# Editing an antibody against translation initiation factor IF-1

The starting design is an antibody Fv whose two chains, VH and VL, sit around a loop of translation initiation factor IF-1. All structures and binding effects described here are computed, not measured.

Target: MIETSGVIEKEQGNGFYLVTLEQPEGHQCLCRAAGKLTKFRIKLLAGDKVLVEISPYDLTRGRITYRERNAGAGGGRGGPKSSGNRPGGPRRK

Starting design: VH: EVQLVQSGAEVKKPGSSVKVSCKASGGIFSSYIFSWVRQAPGQGLEWMGGIILIFDIINYAQKFQGRVTITADESTSTAYMELSSLRSEDTAVYYCARADISTQYLEIWGQGTLVTVSS VL: NFMLTQPHSVSESPGKTVTISCTRSSGNIIDNYVYWYQQRPGSAPTTVIYRDDERPSGVPDRFSGSIDSSSNSASLTISGLKTEDEADYYCQSIDDDEPGRVFGGGTKLTVL

Co-folded model of the target and the binder:
């Protein structure tokens, strides 16, 4: 799988979201939400920043694995334990 | 203007190998997908494999796995396909074709290279 | 692994409309885009439809594509047939789980 980030442009119907990728910049991919997002009922809306996995066999298809929130904000399923700015938990780059 | 120019026709003996070149002009070579598609006389199109240059990914059709090698040389803007252990049923016109990542359709096709395998 | 099945040949008179079908044997036709190629005798193929129903620049709007999920098939429709439309037509789709662009067997269109 090819991992990249992008922004949801719109809900395309039939469970697909049109995502504009950061790499390759400006390229669009039809994505479905990964099962964990559906299981935790994470709502996906246009303008949301997301992480996606792109099929290496069909580059027009992928799945959304994570919905990003504002930097330093907790919330949704994806954040560390709520509160504050970057915790010391994940190591620095 | 984008063009794909392939190497000339070849006559090969069974058991040998052939390497077909596909020189691209126009555009940024590394931002595209190059596919190899063959067509036996009177038959349909058959995808053999392709290279996704921006991700450095090479995919082969299962039928040709182990016999086909796809490479590219960015410095010469040339893609290559090598087919080994040739048989008479490999007699075909071999096309290279270029796709944009976002559309995935094979927009630009080379002129084709006839490879004839005969004893 | 899946196959795309097309009729071997179709024919129709100039000015009429023809539809060429492309049925997917396994998996859902809607899960991957369908592409259509035209190949005139002695020439390399050219694309007439991409992403199910979109036309490349320069392809007349009398060419259209559609998807029918209930029959698991795609269709190429050519209206206002011209003699220059006489060609072989191939559908093509992709598999998410295995390498491959899969072409249909091709349809010879005769305009008479």
């Amino acid at each position: 799988m090819i991992e990249t980030s992008g922004v949801i442009e719109k809900e395309q119907g039939n469970g697909f979201y049109l995502v504009t990728l950061e790499q390759p910049e400006g390229h669009q991919c039809l994505c479905r939400a990964a099962g964990k997002l559906t299981k935790f009922r994470i709502k996906l809306l246009a303008g949301d920043k997301v992480l996606v996995e792109i099929s290496p066999y069909d580059l027009t298809r992928g799945r959304i694995t994570y919905r990003e929130r504002n930097a330093g904000a907790g919330g949704g399923r994806g954040g560390p334990k709520s509160s504050g700015n970057r915790p010391g938990g994940p190591r620095r780059k | 203007e984008v063009q794909l120019v392939q190497s000339g026709a070849e006559v090969k003996k069974p058991g040998s190998s052939v390497k077909v070149s596909c020189k691209a002009s126009g555009g940024i070579f590394s931002s595209y997908i190059f596919s190899w598609v063959r067509q036996a006389p009177g038959q349909g199109l058959e995808w053999m494999g392709g290279i996704i240059l921006i991700f450095d990914i090479i995919n082969y059709a299962q039928k040709f796995q182990g016999r086909v090698t796809i490479t590219a040389d960015e410095s010469t803007s040339t893609a290559y396909m090598e087919l080994s252990s040739l048989r008479s049923e490999d007699t075909a016109v071999y096309y290279c074709a270029r796709a944009d990542i976002s559309t995935q359709y094979l927009e630009i096709w080379g002129q084709g290279t006839l490879v004839t395998v005969s004893s | 692994n899946f196959m795309l099945t097309q009729p071997h040949s179709v024919s129709e008179s100039p000015g009429k409309t023809v539809t060429i079908s492309c049925t997917r044997s396994s998996g859902n036709i809607i899960d991957n885009y369908v592409y259509w190629y035209q190949q005139r005798p002695g020439s390399a193929p050219t694309t007439v439809i991409y992403r199910d129903d979109e036309r490349p620049s320069g392809v007349p709007d009398r060419f259209s594509g559609s998807i029918d999920s209930s029959s698991n098939s795609a269709s190429l429709t050519i209206s206002g047939l011209k003699t220059e439309d006489e060609a072989d037509y191939y559908c093509q789709s992709i598999d998410d789980d295995e390498p491959g662009r899969v072409f249909g067997g091709g349809t010879k269109l005769t305009v008479l």

Numbering is sequential along each chain. Binder residues carry VH or VL; unprefixed residues belong to the target.

The loop spans Ser55 to Thr60. VH gathers hydrophobic side chains around Leu59, while VL meets Tyr57, Asp58 and the strand residues Arg32 and Arg61. Each variant is made from, and compared with, the best so far: the working design.

## VL p.Asp95Ile and p.Glu98Phe

Problem: Both acidic residues only graze Tyr57. How do hydrophobic replacements fare?

Solution: Predicted affinity decreases. No reliable pose emerges to show why.

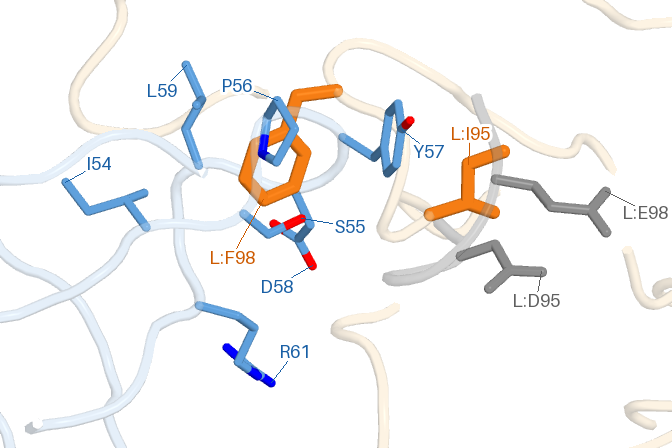
VL p.Asp95Ile and p.Glu98Phe overlaid near Tyr57, with old side chains gray, new ones orange and target residues blue. Throughout, dashed lines are the polar contacts of just the one model drawn; the text goes by what most predictions agree on, which may be fewer bonds.

## VL p.Tyr33Pro and p.Asp96Asn

Problem: VL Tyr33 lies against Leu30, Thr60 and Arg61; VL Asp96 makes a backbone hydrogen bond to Ser55 near Asp58. What do proline and asparagine do?

Solution: The pair is predicted to impair binding. The pose is uncertain, but losing the aromatic surface may be costly.

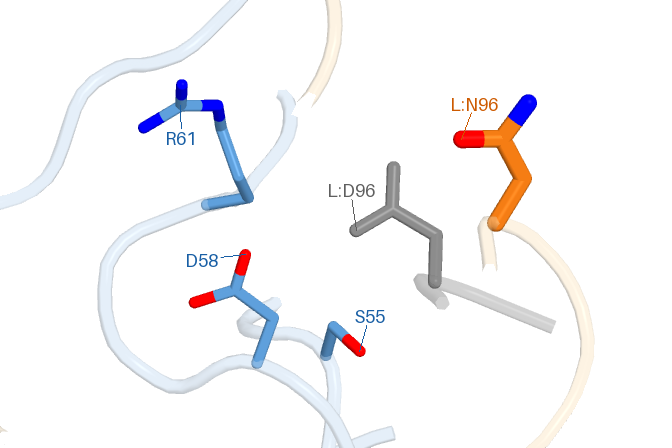
VL p.Asp96Asn overlaid near Ser55 and Asp58.

## VH p.Ile54Phe, p.Phe55Val and p.Gln104Arg

Problem: VH Ile54 brushes Pro24, VH Phe55 covers Ile2, Pro24 and Leu59, and VH Gln104 meets Leu59 and Thr60. What if all three change?

Solution: Affinity is expected to fall. No dependable pose results, though valine may underfill the hydrophobic patch.

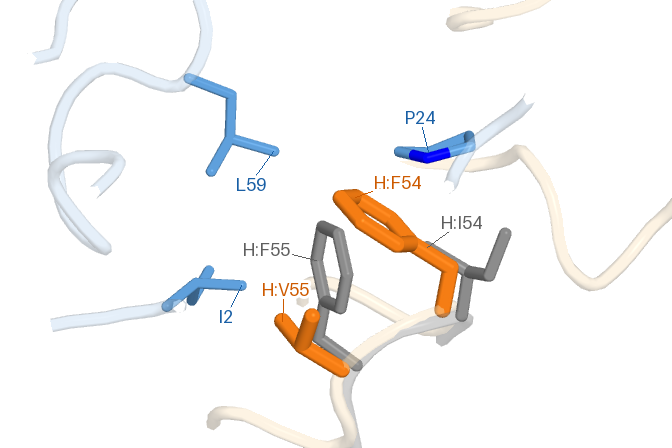
VH p.Ile54Phe and p.Phe55Val overlaid near Ile2, Pro24 and Leu59.

## VH p.Ile57Tyr, VL p.Asp31Leu and VL p.Asn32His

Problem: VH Ile57 touches Ile2, VL Asp31 forms a salt bridge with Arg32 and a backbone hydrogen bond to Arg61, and VL Asn32 hydrogen-bonds to Asp58. How does replacing them play out?

Solution: Predicted affinity decreases. The new contacts are unresolved, but leucine cannot keep the salt bridge, which may contribute.

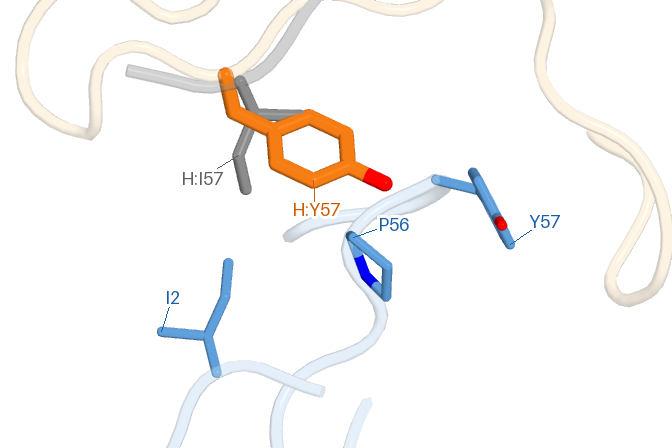
VH p.Ile57Tyr overlaid near Ile2 and Pro56.

## VH p.Phe55Met and VL p.Arg51Thr

Problem: VH Phe55 spans Ile2, Pro24 and Leu59, while VL Arg51 skims Gln28. What about methionine and threonine?

Solution: These edits are expected to reduce affinity. Placement is unclear; a flexible chain may replace the flat ring poorly.

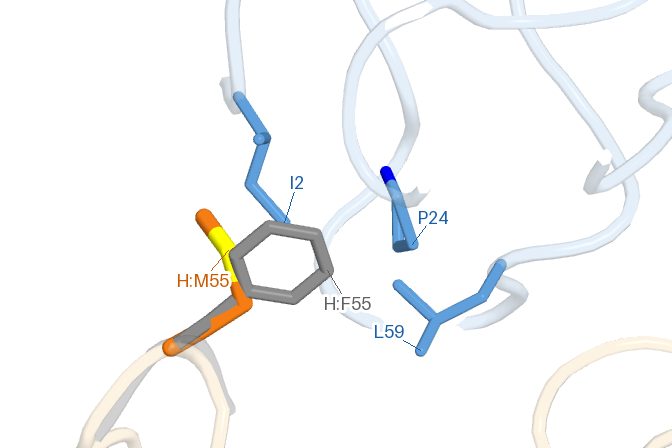
VH p.Phe55Met overlaid near Ile2, Pro24 and Leu59.

## VH p.Tyr32Asp and VL p.Asp96Ser

Problem: VH Tyr32 has no stable target contact; VL Asp96 bonds to Ser55 beside negatively charged Asp58. What happens when one gains a charge and the other loses it?

Solution: Predicted affinity increases greatly, and both edits enter the working design. VL Ser96 keeps the backbone hydrogen bond and probably relieves repulsion from Asp58, although neither edit is tested alone.

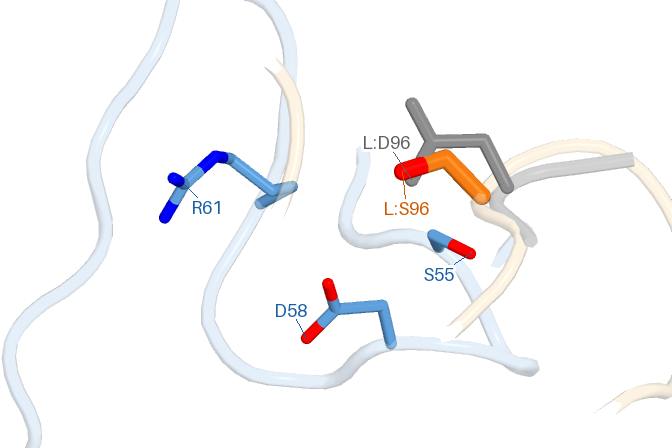
VL p.Asp96Ser beside Ser55, Asp58 and Arg61.

## VL p.Asp31Tyr, p.Ser96Glu and p.Pro99Ile

Problem: VL Asp31 engages Arg32 and Arg61, VL Ser96 bonds to Ser55, and VL Pro99 rests on Tyr57. How do larger residues fare?

Solution: They are predicted to impair binding severely. No trustworthy pose emerges, but a lost salt bridge and renewed negative charge near Asp58 are plausible causes.

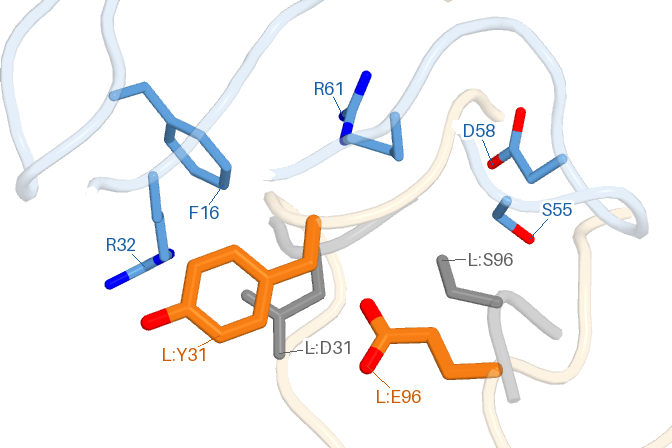
VL p.Asp31Tyr and p.Ser96Glu overlaid near Arg32 and Asp58.

## VH p.Phe55Tyr, VH p.Ser102Gln and VL p.Pro99Asn

Problem: VH Phe55 covers Ile2, Pro24 and Leu59, VH Ser102 grazes His27, and VL Pro99 meets Tyr57. What do new polar groups bring?

Solution: Predicted affinity is essentially unchanged, so the working design stays. VH Tyr55 trades Pro24 contact for a hydrogen bond to the Gln23 backbone, VH Gln102 bonds to His27 and the Gln28 backbone, and VL Asn99 hardly reaches Tyr57. New bonds may merely offset lost packing.

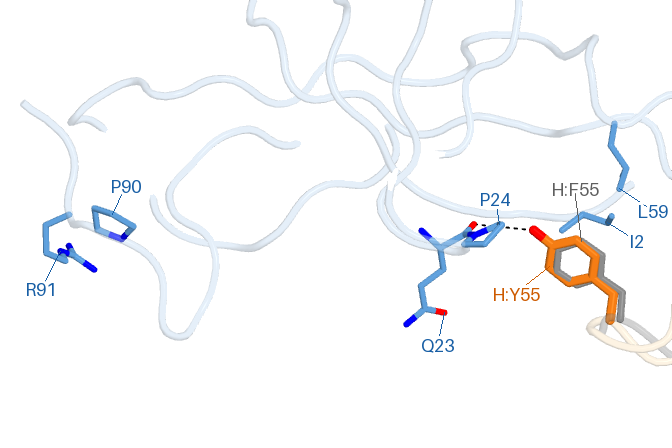
VH p.Phe55Tyr beside Ile2, Gln23, Pro24 and Leu59.

## VH p.Ser102Thr and VL p.Ser96Lys

Problem: VH Ser102 skims His27, and VL Ser96 bonds to Ser55. What follows from threonine and a positively charged lysine?

Solution: The pair is expected to reduce affinity. The Ser55 bond persists and VH Thr102 makes only glancing contacts, leaving the decline unexplained.

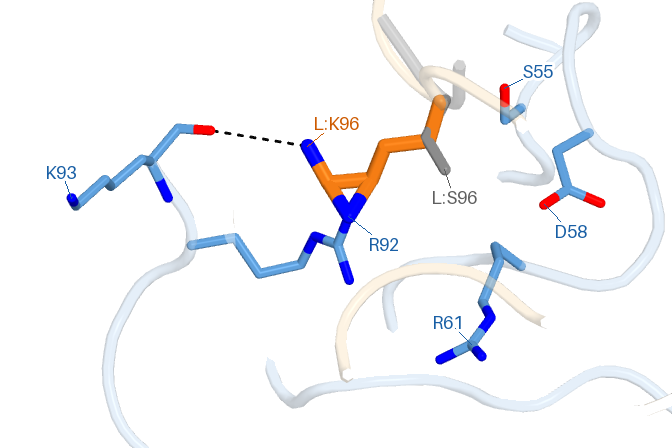
VL p.Ser96Lys beside Ser55, Asp58 and Arg61.

## VH p.Phe55Leu and VL p.Ser96Lys

Problem: What if leucine replaces the ring over Ile2, Pro24 and Leu59, while lysine replaces the serine bonded to Ser55?

Solution: Predicted affinity decreases sharply, and the pose is unresolved. Since the previous variant shares the lysine, losing the ring may explain the steeper drop.

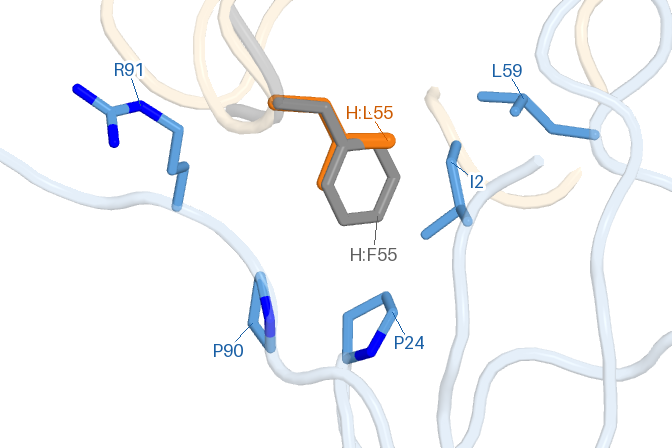
VH p.Phe55Leu overlaid near Ile2, Pro24 and Leu59.

## VH p.Phe29Ser and p.Ile52Met

Problem: VH Phe29 makes no lasting target contact, and VH Ile52 presses against Leu59. How do serine and methionine compare?

Solution: They are predicted to improve binding, and both are carried forward. VH Met52 reaches Pro56 and Tyr57 as well as Leu59, while VH Ile57 gains Pro56 and VH Ile101 gains Pro24. Broader packing may help, but either edit could be responsible.

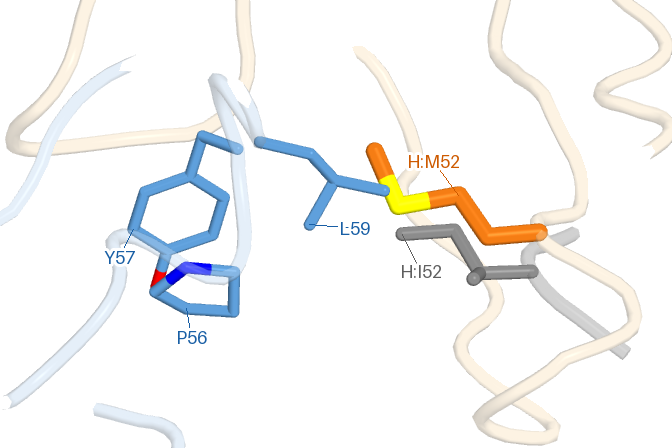
VH p.Ile52Met beside Pro56, Tyr57 and Leu59.

## VH p.Met52Phe, VL p.Ser96Asn and VL p.Asp97Ile

Problem: VH Met52 contacts Pro56, Tyr57 and Leu59, VL Ser96 bonds to Ser55, and VL Asp97 brushes Tyr57. What does exchanging them do?

Solution: Predicted affinity holds about level, and the edits are set aside. VH Phe52 retains Tyr57 and Leu59, and VL Asn96 keeps the backbone bond, suggesting some tolerance at both sites.

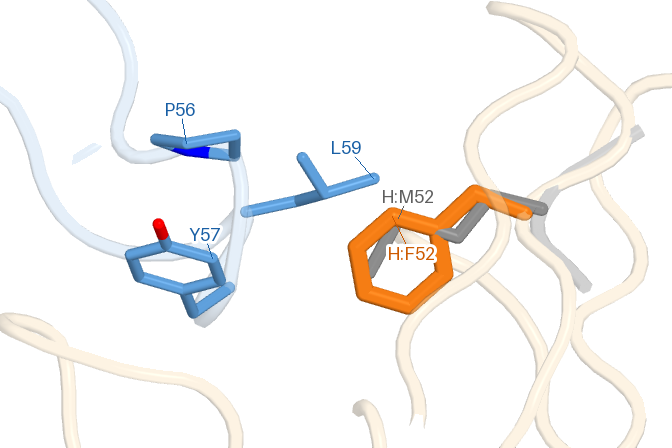
VH p.Met52Phe beside Pro56, Tyr57 and Leu59.

## VH p.Ile33Val, VL p.Asp95Met and VL p.Pro99Trp

Problem: VH Ile33 grazes Leu59, VL Asp95 skims Tyr57 and Asp58, and VL Pro99 lies against Tyr57. How does this trio of edits fare?

Solution: A large loss of affinity is expected. With no reliable pose, one guess is that tryptophan crowds Tyr57 or reshapes the binder's loop.

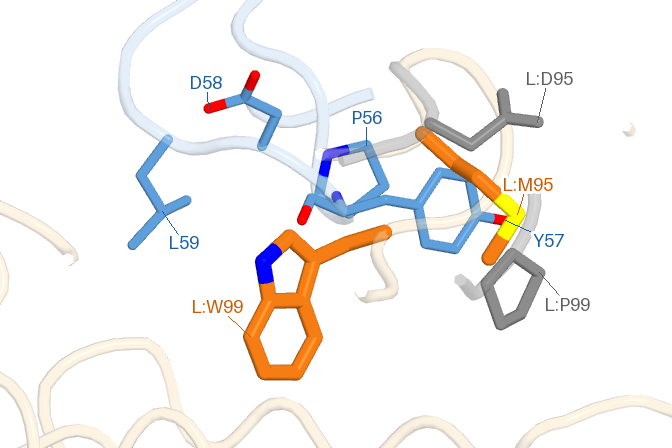
VL p.Asp95Met and p.Pro99Trp overlaid near Tyr57 and Asp58.

## VH p.Met52Ile and VL p.Ile94Leu

Problem: VH Met52 spans Pro56, Tyr57 and Leu59; VL Ile94 touches Asp58. What if the first reverts and the second becomes leucine?

Solution: Little change in binding is predicted, and the working design stands. VL Leu94 still meets Asp58, while VH Ile52 contacts only Leu59, casting doubt on the value of methionine's extra reach.

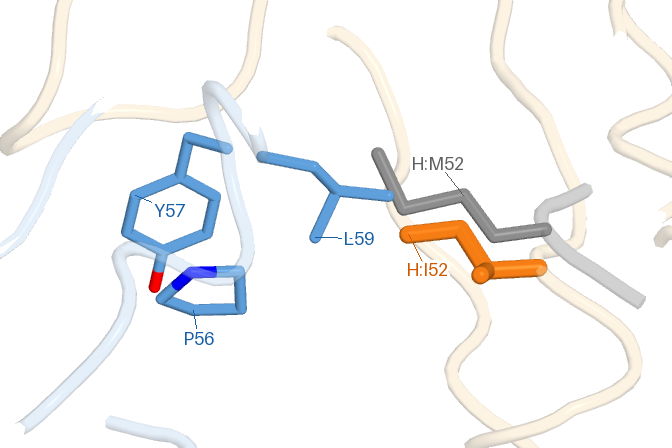
VH p.Met52Ile beside Pro56, Tyr57 and Leu59.

## VH p.Ile57Met, VH p.Gln104Arg and VL p.Asp95Val

Problem: VH Ile57 meets Ile2 and Pro56, VH Gln104 meets Leu59 and Thr60, and VL Asp95 brushes Tyr57 and Asp58. What comes of replacing them?

Solution: Predicted affinity decreases steeply. The geometry is uncertain, though arginine's bulk and charge may sit poorly beside Leu59.

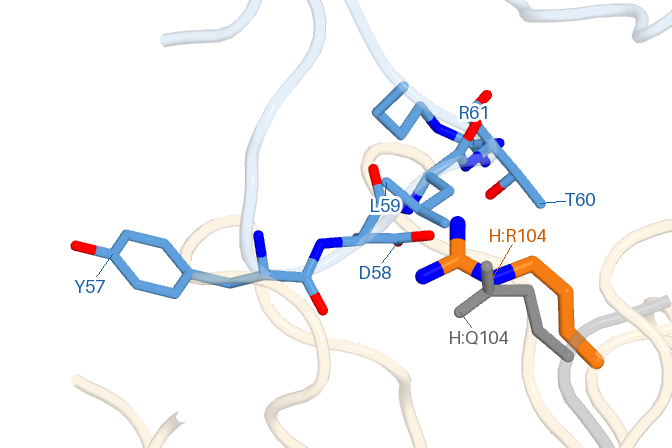
VH p.Gln104Arg overlaid near Asp58, Leu59 and Thr60.

## VL p.Ile94Pro, p.Asp97Trp and p.Arg101Trp

Problem: VL Ile94 touches Asp58, VL Asp97 grazes Tyr57, and VL Arg101 has no consistent target contact. What do three ring-bearing residues do?

Solution: They are expected to enhance affinity and join the working design. VL Pro94 retains Asp58, VL Trp97 only brushes Tyr57, and VL Trp101 hydrogen-bonds to the Tyr57 backbone. VH Gln104 gains bonds to Asp58 and the Leu59 backbone, so together the edits may seat the target loop more snugly.

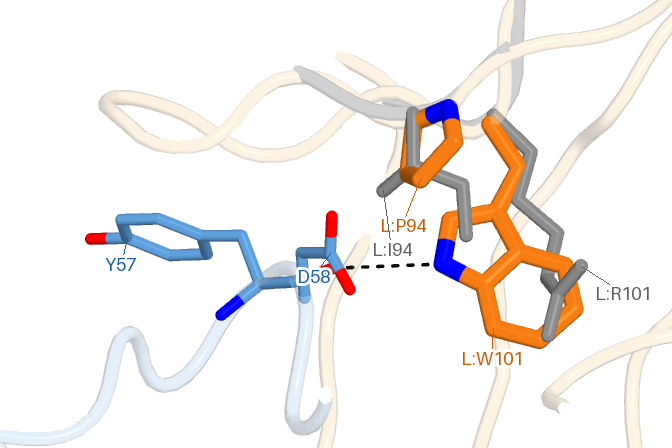
VL p.Ile94Pro and p.Arg101Trp near Tyr57 and Asp58, with the old binder overlaid on the new pose.

## VL p.Asp95Gly and p.Ser96Val

Problem: VL Asp95 skims Ser55, Tyr57 and Asp58, while VL Ser96 bonds to Ser55. How do glycine and valine fare?

Solution: They are predicted to impair binding and are dropped. VL Val96 keeps its bond and meets Arg61, and VL Trp97 gains packing. However, VL Ile30, VL Asn32 and VL Trp101 lose hydrogen bonds to the target, perhaps because glycine loosens the binder's loop.

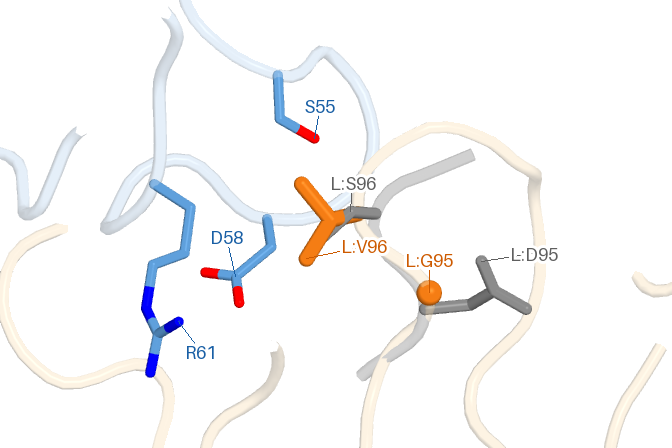
VL p.Asp95Gly and p.Ser96Val beside Ser55, Asp58 and Arg61.

## The final design

The best design combines VH p.Phe29Ser, p.Tyr32Asp and p.Ile52Met with VL p.Ile94Pro, p.Asp96Ser, p.Asp97Trp and p.Arg101Trp. Its predicted binding is far better than the starting design's.

Final design: VH: EVQLVQSGAEVKKPGSSVKVSCKASGGISSSDIFSWVRQAPGQGLEWMGGIMLIFDIINYAQKFQGRVTITADESTSTAYMELSSLRSEDTAVYYCARADISTQYLEIWGQGTLVTVSS VL: NFMLTQPHSVSESPGKTVTISCTRSSGNIIDNYVYWYQQRPGSAPTTVIYRDDERPSGVPDRFSGSIDSSSNSASLTISGLKTEDEADYYCQSPDSWEPGWVFGGGTKLTVL

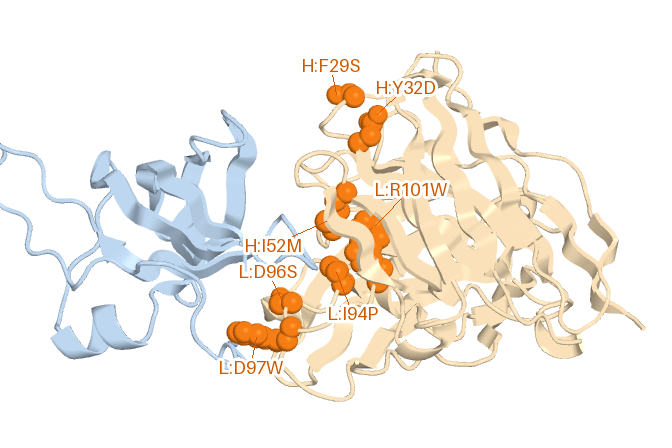
The final complex, with the target pale blue, the binder pale orange and changed side chains as orange spheres.

## What IF-1 wants from a binder

The predictions favor hydrophobic cover over Ile2, Pro24 and Leu59: an aromatic ring at VH 55, supported by nonpolar side chains at VH 52, 57 and 101. Around it, they favor an acid at VL 31 for Arg32, tyrosine at VL 33 against Leu30 and Thr60, and neutral amides at VL 32 and VH 104 for Asp58. Along the target loop, they prefer a small, neutral polar residue at VL 96, prolines at VL 94 and 99, and tryptophan at VL 101.

They argue against either charge at VL 96, nonaromatic residues at VH 55, arginine at VH 104 and replacing VL Asp95. Because every variant combines edits, each single-position preference remains an inference.